The starting design is a 64-residue minibinder with three helices, set against a mostly helical face of RelA, a bifunctional (p)ppGpp synthase/hydrolase. Every structure and binding change described here is a computer prediction, not a measurement.

Target sequence: MKNLIRAIAFAAKKHRNQRRKDHEASPYINHPIALADLLANEASVEDERVLMAAVLHDTVEDTETTGQELAREFGKEVADIVLEVTDDKSLGKAERKRLQIEHAPHISRRAKLVKLADKICNLRDVAASPPAGWDLARRQGYFDWAKAVVDGLRGVHPGLEHIFDEAYKSRPTTD

Starting design: QPAPPEFTDVYDILEYLADYFERNGDPSRRDVIRYLIYWLRNAIRRGDPSLARVIRLILRIVRQ

Structure prediction before any mutation:
């Protein structure tokens, strides 16, 4: 509990000026906390390293946080999981999306759990509160891409895979 | 036990909790839940649904 609360506080500080793309522009920390909540309470994942990595999963990608800082603060195991799920932002968006599909089968078991939780939470968010300016085709494309990534994660956790399949049923077919 | 400080910002609540765990090592789960419930009631009373949502998520993690 102590280490997880400390990780949440760290992530909240790093994301302090970041907002979700929902219509309320809610605090970004809601997303990392939702991943940890899904993993712990819906999927019964007890591995604290996975829960901490889920909370920290966007700190390197979206903030000034480095893998070395995470290793110093939370240990190398947690830092390595976060790095496995961090995109290379020097690449264009299309290439980053393609690489997520390509790399999905080859990342560690713990990283697969974090990435699966991220896709579930993002599908739920897009279904409940689509980003501004996203038309039907873009929302459908996001669901299709998320499924392609998750197909590479299959075999890791049947419970999370089922939760993803339920979330995927919200794929829009009309405006 | 003393009442927790009043906060209106989720980041201040989280910083307080992190400092509380640092100072006390292994605080009782009951005390942490009591603080979170206190802040949740205040968020609801003030009409701050975004703050209330975050506190509820943290409560679910803490309660297991």
């Amino acid at each position: 509990m102590k280490n997880l609360i400390r990780a949440i506080a760290f992530a909240a500080k790093k994301h302090r000026n970041q907002r979700r793309k929902d219509h309320e522009a809610s605090p970004y920390i809601n997303h990392p906390i939702a991943l940890a909540d899904l993993l712990a309470n819906e999927a019964s994942v007890e591995d604290e390293r996975v829960l901490m990595a889920a909370v920290l999963h966007d700190t390197v990608e979206d903030t000034e946080t480095t893998g070395q800082e995470l290793a110093r603060e939370f240990g190398k195991e947690v830092a390595d999981i976060v790095l496995e799920v961090t995109d290379d932002k020097s690449l264009g968006k299309a290439e980053r999306k393609r690489l997520q599909i390509e790399h999905a089968p080859h990342i560690s078991r713990r990283a697969k759990l974090v990435k699966l939780a991220d896709k579930i939470c993002n599908l739920r968010d897009v279904a409940a509160s689509p980003p501004a300016g996203w038309d039907l085709a873009r929302r459908q494309g996001y669901f299709d891409w998320a499924k392609a990534v998750v197909d590479g994660l299959r075999g890791v956790h049947p419970g999370l895979e089922h939760i993803f399949d339920e979330a995927y049923k919200s794929r829009p077919t009309t405006d | 036990q003393p009442a927790p400080p009043e906060f209106t910002d989720v980041y201040d609540i989280l910083e307080y909790l992190a400092d509380y765990f640092e100072r006390n090592g292994d605080p009782s789960r009951r005390d942490v839940i009591r603080y979170l419930i206190y802040w949740l009631r205040n968020a609801i009373r003030r009409g701050d649904p975004s703050l209330a949502r975050v506190i509820r998520l943290i409560l679910r993690i803490v309660r297991q």

On the binder's first helix, Tyr11 lies against the target's Ala12 and Arg16, Leu14 against its Ile8 and Ala9, and Phe21 against its Met1, Lys2 and Ile5. The second helix reaches the target's Met1 through Arg29. On the third, Leu57, Ile58 and Ile61 together cover the target's Ile33, Ala36 and Asp37, while Val62 meets its Met1. The binder's Arg60 forms a salt bridge with the target's Asp37 and a backbone hydrogen bond to its Asn41.

The first trial changes leucine 17 to arginine, and the computed effect on binding is strongly negative. The leucine only grazes the target's Ile5, and with arginine the binder cannot be placed reliably on the target. So slight a contact hardly explains the loss. Perhaps this position helps hold the binder's helices together, or lies too near a nonpolar surface to accept a charge. The starting design stays.

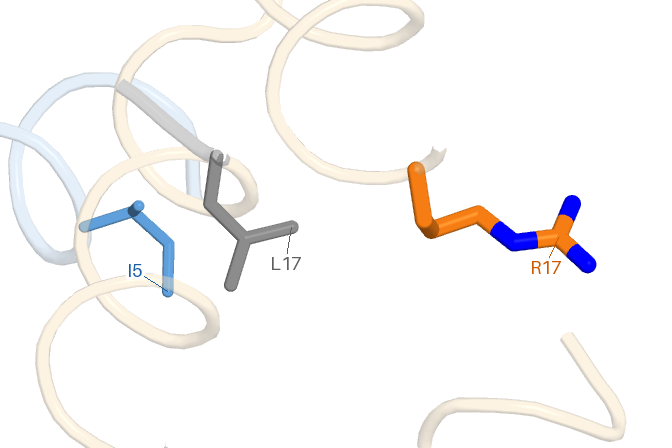
Leucine 17 to arginine near the target's Ile5, laid onto the earlier design's pose, with the old side chain gray, the new one orange and target residues blue. Throughout, dashed lines are the polar contacts of just the one model drawn; the discussion ignores those that don't recur across predictions.

Once leucine 14 to methionine is introduced, the predicted interaction strengthens. The methionine keeps the leucine's contacts with the target's Ile8 and Ala9 and adds its Ile5. Methionine is also hydrophobic, but longer and unbranched, which probably lets it spread along this nonpolar strip. Elsewhere, the binder's Tyr11 gains the target's Lys13, Val54 gains its Asn30, and Gln64 gains its Ala40. This becomes the best design so far.

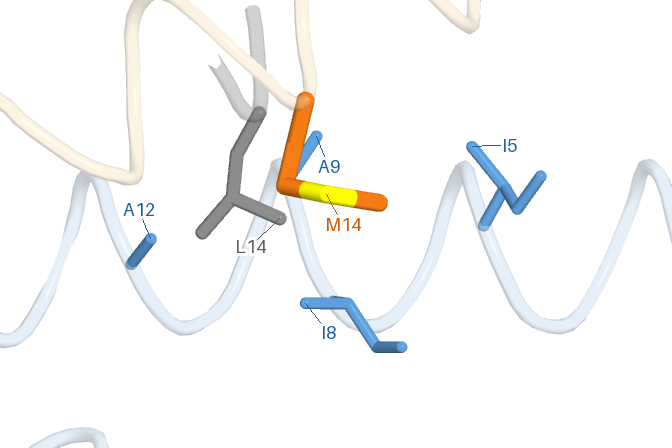
Leucine 14 to methionine, with the target's Ile5, Ile8, Ala9 and Ala12.

In the phenylalanine 21 to leucine variant, the modelled interaction is greatly strengthened. Both side chains rest on the target's Met1, Lys2 and Ile5, so the partners alone do not explain the gain. A reasonable inference is that the smaller leucine lets the helix settle more comfortably than a rigid ring does. In keeping with that, the binder's Glu22 now forms a salt bridge with the target's Lys2, and Val10 meets its Ile29. Leu21 is carried forward.

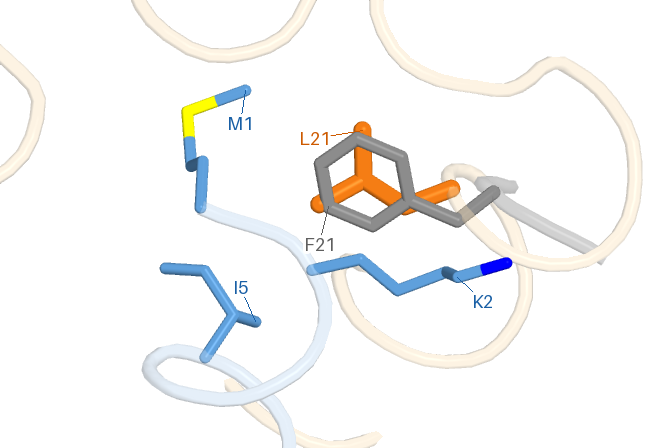
Phenylalanine 21 to leucine, with the target's Met1, Lys2 and Ile5.

Valine 10 to phenylalanine comes out flat for computed binding against the best design so far. Where the valine touches the target's Ile29, the ring also reaches its Ile8, Ala12 and Ile33. The binder's Ile58 gains the target's Ile8, but Ile61 loses its Leu4. There seems to be room for a larger hydrophobic group, yet touching more of the target does not by itself improve a design. Val10 stays.

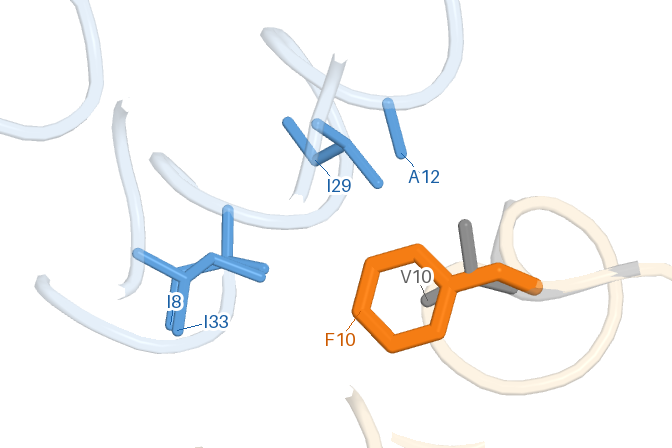
Valine 10 to phenylalanine, with the target's Ile8, Ala12, Ile29 and Ile33.

With leucine 57 to threonine and glutamine 64 to methionine introduced together, the interaction is predicted to strengthen. Thr57 holds on to the target's Ile33 and Asp37 but gives up its Ala34. At the binder's tail, the glutamine has no lasting contact in the best design so far, whereas methionine lies on the target's Ala40 and Leu51. The third helix also trades partners: Val54 moves from the target's Asn30 to its Ile29, and Ile61 takes over its Ile33 from Ile58. A small polar residue may suit the neighborhood of the aspartate, and methionine suits a nonpolar patch, but their contributions cannot be separated. Both edits are kept.

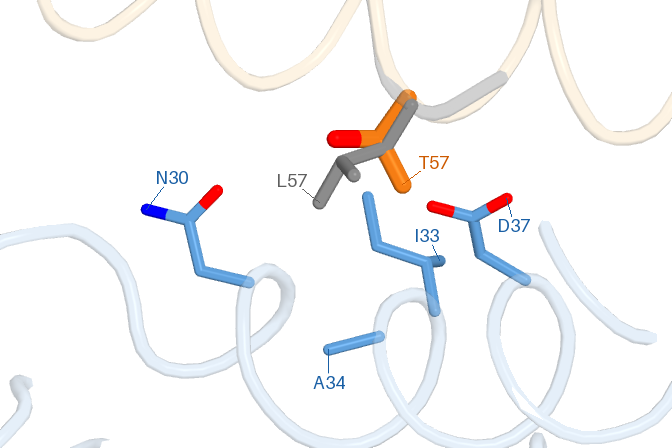
Leucine 57 to threonine, with the target's Asn30, Ile33, Ala34 and Asp37.

The next trial combines aspartate 9 to asparagine, tyrosine 11 to phenylalanine, leucine 21 to phenylalanine and methionine 64 to lysine, and the modelled interaction is greatly weakened. The binder's Asp9 and Asp12 both lose their salt bridges to the target's Arg16. Phe11 and Phe21 keep the partners of the residues they replace, while Lys64 retains the target's Ala40 but loses its Leu51. Restoring Phe21 undoes a large predicted gain, making it a natural suspect, and lysine puts a charge beside a nonpolar patch. No one edit can be blamed from this trial, and none is kept.

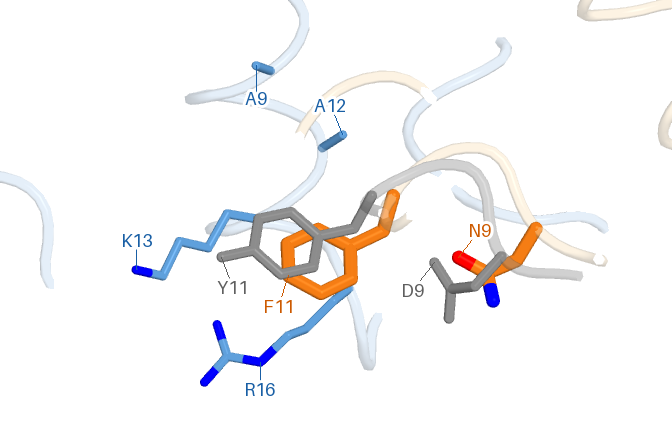
Tyrosine 11 to phenylalanine and aspartate 9 to asparagine, with the target's Ala9, Ala12, Lys13 and Arg16.

Arginine 29 to lysine, serine 50 to aspartate, arginine 53 to tyrosine and valine 54 to glutamine are together positive for computed binding. Lys29 stays on the target's Met1. Asp50 rests on the target's Pro27 and Tyr53 on its Asn30, where the old side chains only brush them. Gln54 keeps the valine's contacts with the target's Ile29 and Ile33 and adds a hydrogen bond to its Asn30, while the binder's Ile58 gains the target's Ile8. Glutamine plausibly fits this mixed surface because its carbon stem can lie on isoleucines while its amide pairs with asparagine. The credit belongs to the group, and all four edits enter the best design so far.

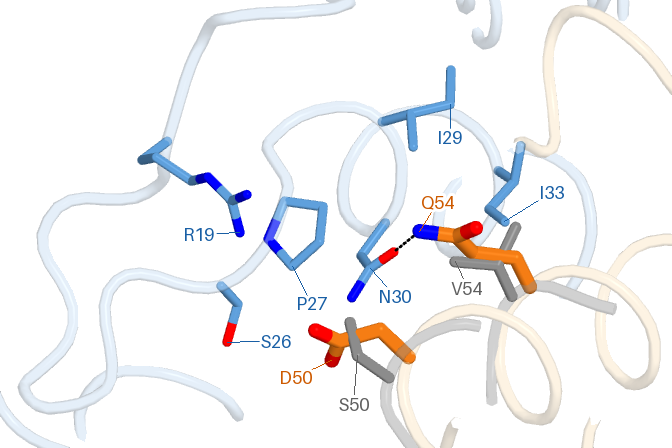
Valine 54 to glutamine and serine 50 to aspartate, with target residues including Pro27, Ile29, Asn30 and Ile33.

Once isoleucine 13 to valine is introduced, the predicted interaction persists essentially unaltered. Although it adjoins the binder's Met14 in sequence, neither residue makes lasting contact with the target. Neighbors along a helix point in different directions, so trimming a carbon here probably goes unnoticed at the interface. Ile13 stays.

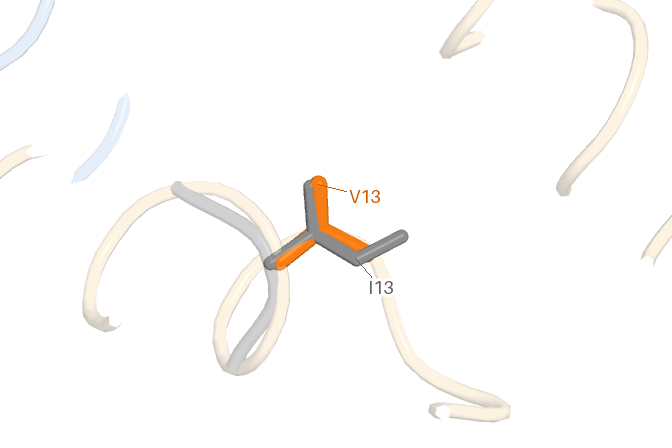
Isoleucine 13 to valine, with no target residue close enough to draw.

In the variant carrying arginine 23 to aspartate and asparagine 42 to glutamine, the modelled interaction is preserved. Neither position engages the target before or after. Even a charge reversal appears to matter little away from the interface, and the edits are set aside.

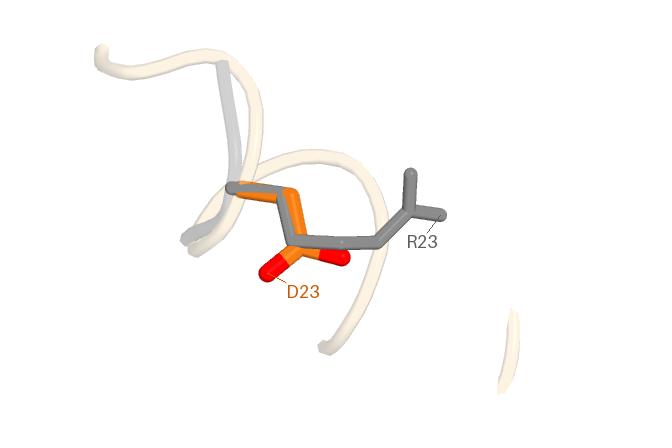
Arginine 23 to aspartate, with no target residue in range.

Tyrosine 20 to tryptophan is flat for computed binding. Neither ring settles against the target, so the extra aromatic surface apparently has nothing there to cover. Tyr20 is retained.

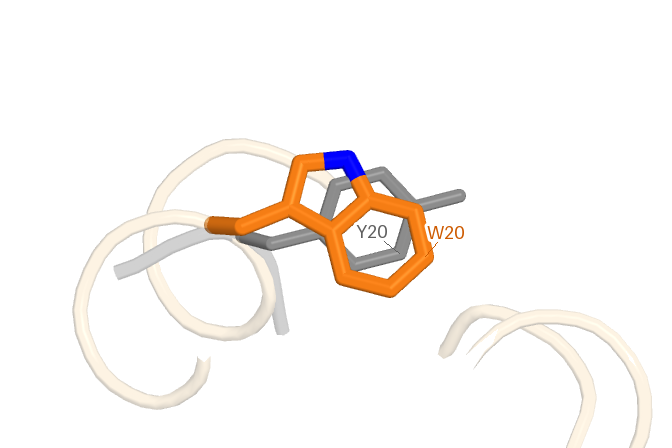
Tyrosine 20 to tryptophan, with no target residue near enough to show.

When leucine 17 to glutamate and tyrosine 53 to isoleucine are introduced, the predicted interaction weakens. Glu17 grazes the target's Ile5 much as leucine does. Ile53 loses the tyrosine's contact with the target's Asn30, perhaps for lack of reach, and the binder's Val32 loses the target's Met1. Either edit could be responsible, although charges of both signs at binder position 17 have now appeared in poorer designs. Neither is kept.

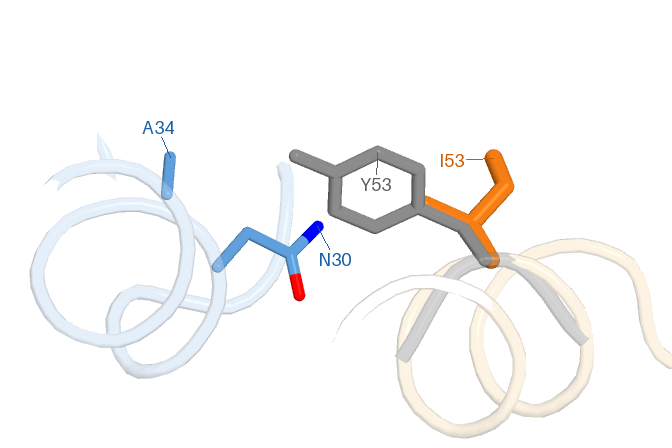
Tyrosine 53 to isoleucine, with the target's Asn30 and Ala34.

In the glutamate 22 to tyrosine variant, the interaction is predicted to hold about steady. The salt bridge to the target's Lys2 disappears, and tyrosine finds no partner in its place. Exposed charge pairs compete with water and often contribute little, which may be the case here. It also suggests that this bridge is not the main reason Leu21 helps. Glu22 stays.

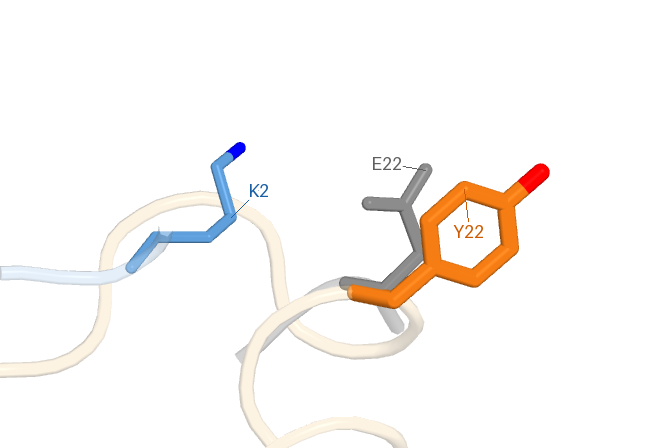
Glutamate 22 to tyrosine, with the target's Lys2.

Glutamine 1 to leucine with alanine 3 to arginine leaves computed binding level with the best design so far. Both sit in the binder's opening loop, where neither old nor new side chains have a steady target partner. The edits are dropped.

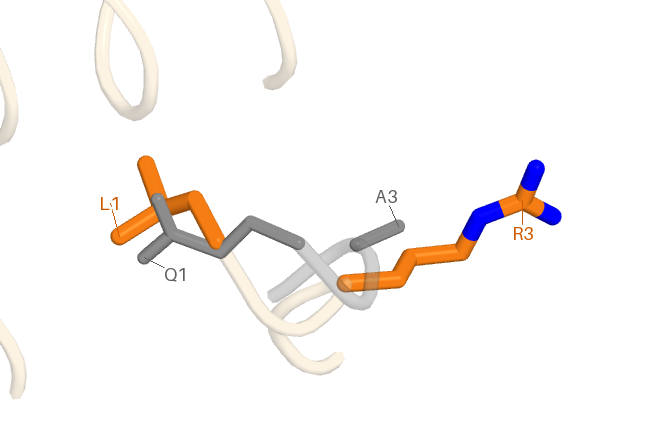
Glutamine 1 to leucine and alanine 3 to arginine, with no target residue close enough to draw.

Once serine 28 to arginine and aspartate 50 to serine are introduced, the modelled interaction remains about the same. Arg28 gives up the serine's faint contact with the target's Met1. Ser50 only brushes the target's Pro27, where aspartate rests on it, and the binder's Gln54 loses the target's Ile29. This suggests that Asp50 is not essential to the earlier gain it accompanied. The best design so far is unchanged.

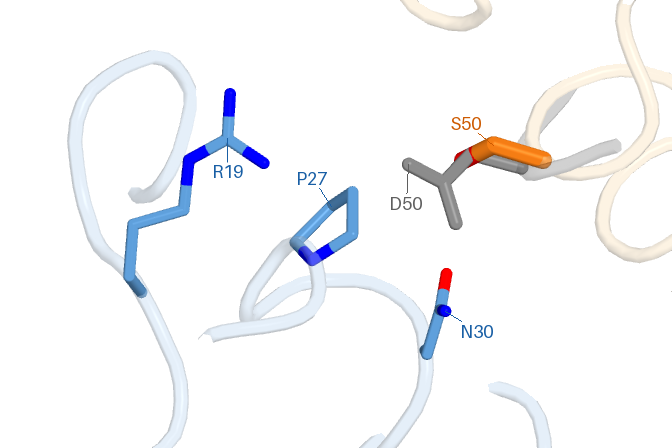
Aspartate 50 to serine, with the target's Arg19, Pro27 and Asn30.

In the variant with aspartate 9 to asparagine and proline 27 to phenylalanine, the predicted interaction is preserved. Binder position 27 has no target partner either way. The salt bridges from the binder's Asp9 and Asp12 to the target's Arg16 vanish, as they do in the earlier trial containing Asn9. Their loss is tolerated here, so that large drop more likely comes from the other edits in that trial. Neither edit is carried forward.

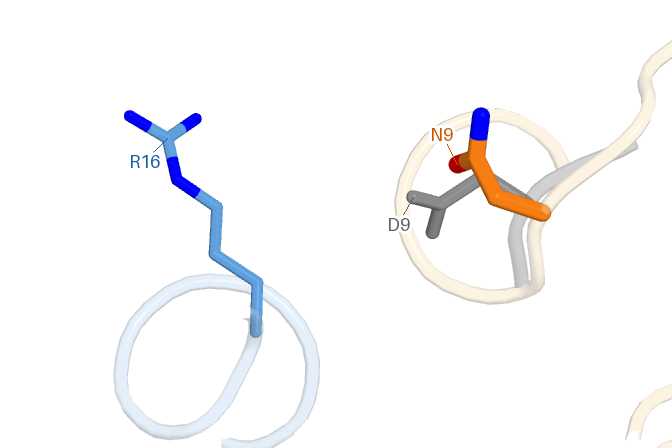
Aspartate 9 to asparagine, with the target's Arg16.

Arginine 23 to aspartate paired with proline 27 to glycine is neutral for computed binding. Neither site holds a contact with the target before or after. Swapping rigid proline for flexible glycine could loosen the binder's loop, but no cost shows in the prediction. The best design so far stands.

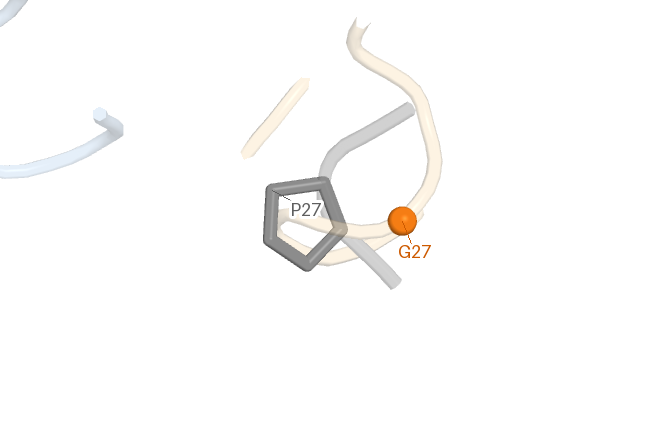
Proline 27 to glycine, with no target residue in range.

With valine 10 to isoleucine, tyrosine 11 to glutamate, tyrosine 53 to arginine and glutamine 54 to valine all introduced, the predicted interaction is little changed. Ile10, like valine, skims the target's Ala12 and Ile29. Glu11 keeps the target's Ala12 but loses its Ala9, Lys13 and Arg16. Arg53 still reaches the target's Asn30, while Val54 retains its Ile29 but loses Ile33 and the hydrogen bond to Asn30. The salt bridges to the target's Arg16 also go, as does the contact between the binder's Ile58 and the target's Ile8. The contacts do not explain why so many losses cost so little. They may be dispensable, or the edits may offset one another. None is kept.

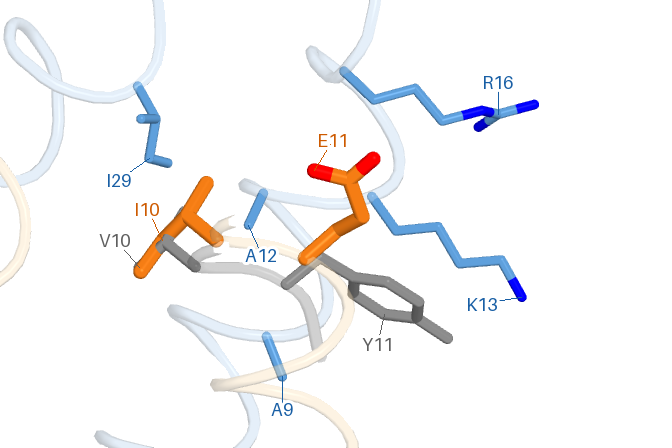
Tyrosine 11 to glutamate and valine 10 to isoleucine, with the target's Ala9, Ala12, Lys13, Arg16 and Ile29.

In the variant with valine 10 to isoleucine alone, the modelled interaction is maintained. Both side chains only skim the target's Ala12 and Ile29. The added carbon seems to offer little, so it is unlikely to be masking losses in the previous trial. Val10 stays.

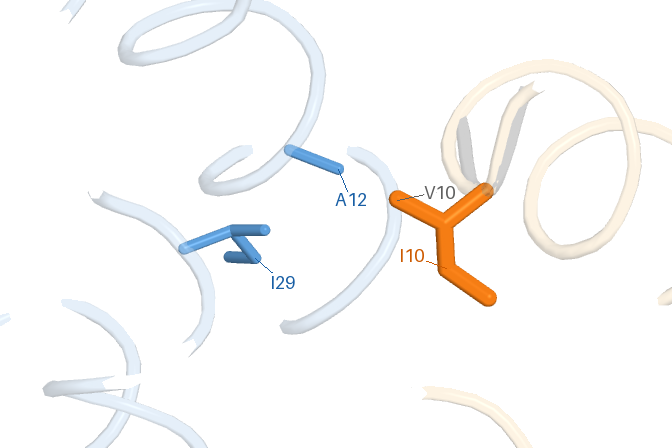
Valine 10 to isoleucine, with the target's Ala12 and Ile29.

The best design overall is the one reached in the seventh trial, carrying Met14, Leu21, Lys29, Asp50, Tyr53, Gln54, Thr57 and Met64. Its interface is modelled with confidence, and it is predicted to bind far better than the starting design.

Final design: QPAPPEFTDVYDIMEYLADYLERNGDPSKRDVIRYLIYWLRNAIRRGDPDLAYQIRTILRIVRM

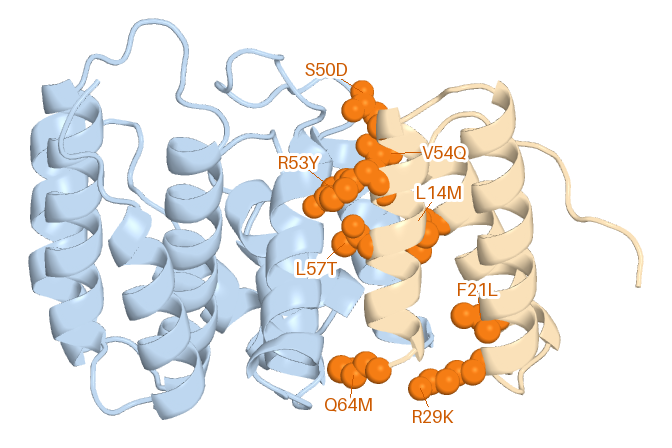
The final complex, with the target pale blue, the binder pale orange and side chains that differ from the start shown as orange spheres.

For this target, the predictions favor well-fitted hydrophobic side chains along the binder's first helix. The clearest preferences are methionine at position 14, over the target's Ile5, Ile8 and Ala9, and leucine at position 21, against its Lys2 and Ile5. On the third helix, the favored design keeps Ile58 on the target's Ile8, Ile61 on its Leu4, Ile33, Ala36 and Asp37, Val62 on its Met1, and Arg60 paired with its Asp37, though none of these binder residues is varied.

With less certainty, since they arrive in groups, the predictions favor a small Thr57 beside the target's Asp37 and a nonpolar Met64 on its Ala40 and Leu51. Around the target's Asn30, the binder's Tyr53 and Gln54 fit well, but arginine and valine can stand in. The salt bridges to the target's Lys2 and Arg16 look optional, and extra bulk at binder position 10 or edits away from the interface bring no predicted gain. The predictions argue against phenylalanine at binder position 21, against a charge at position 17, especially arginine, and, more tentatively, against lysine at position 64 and isoleucine at position 53.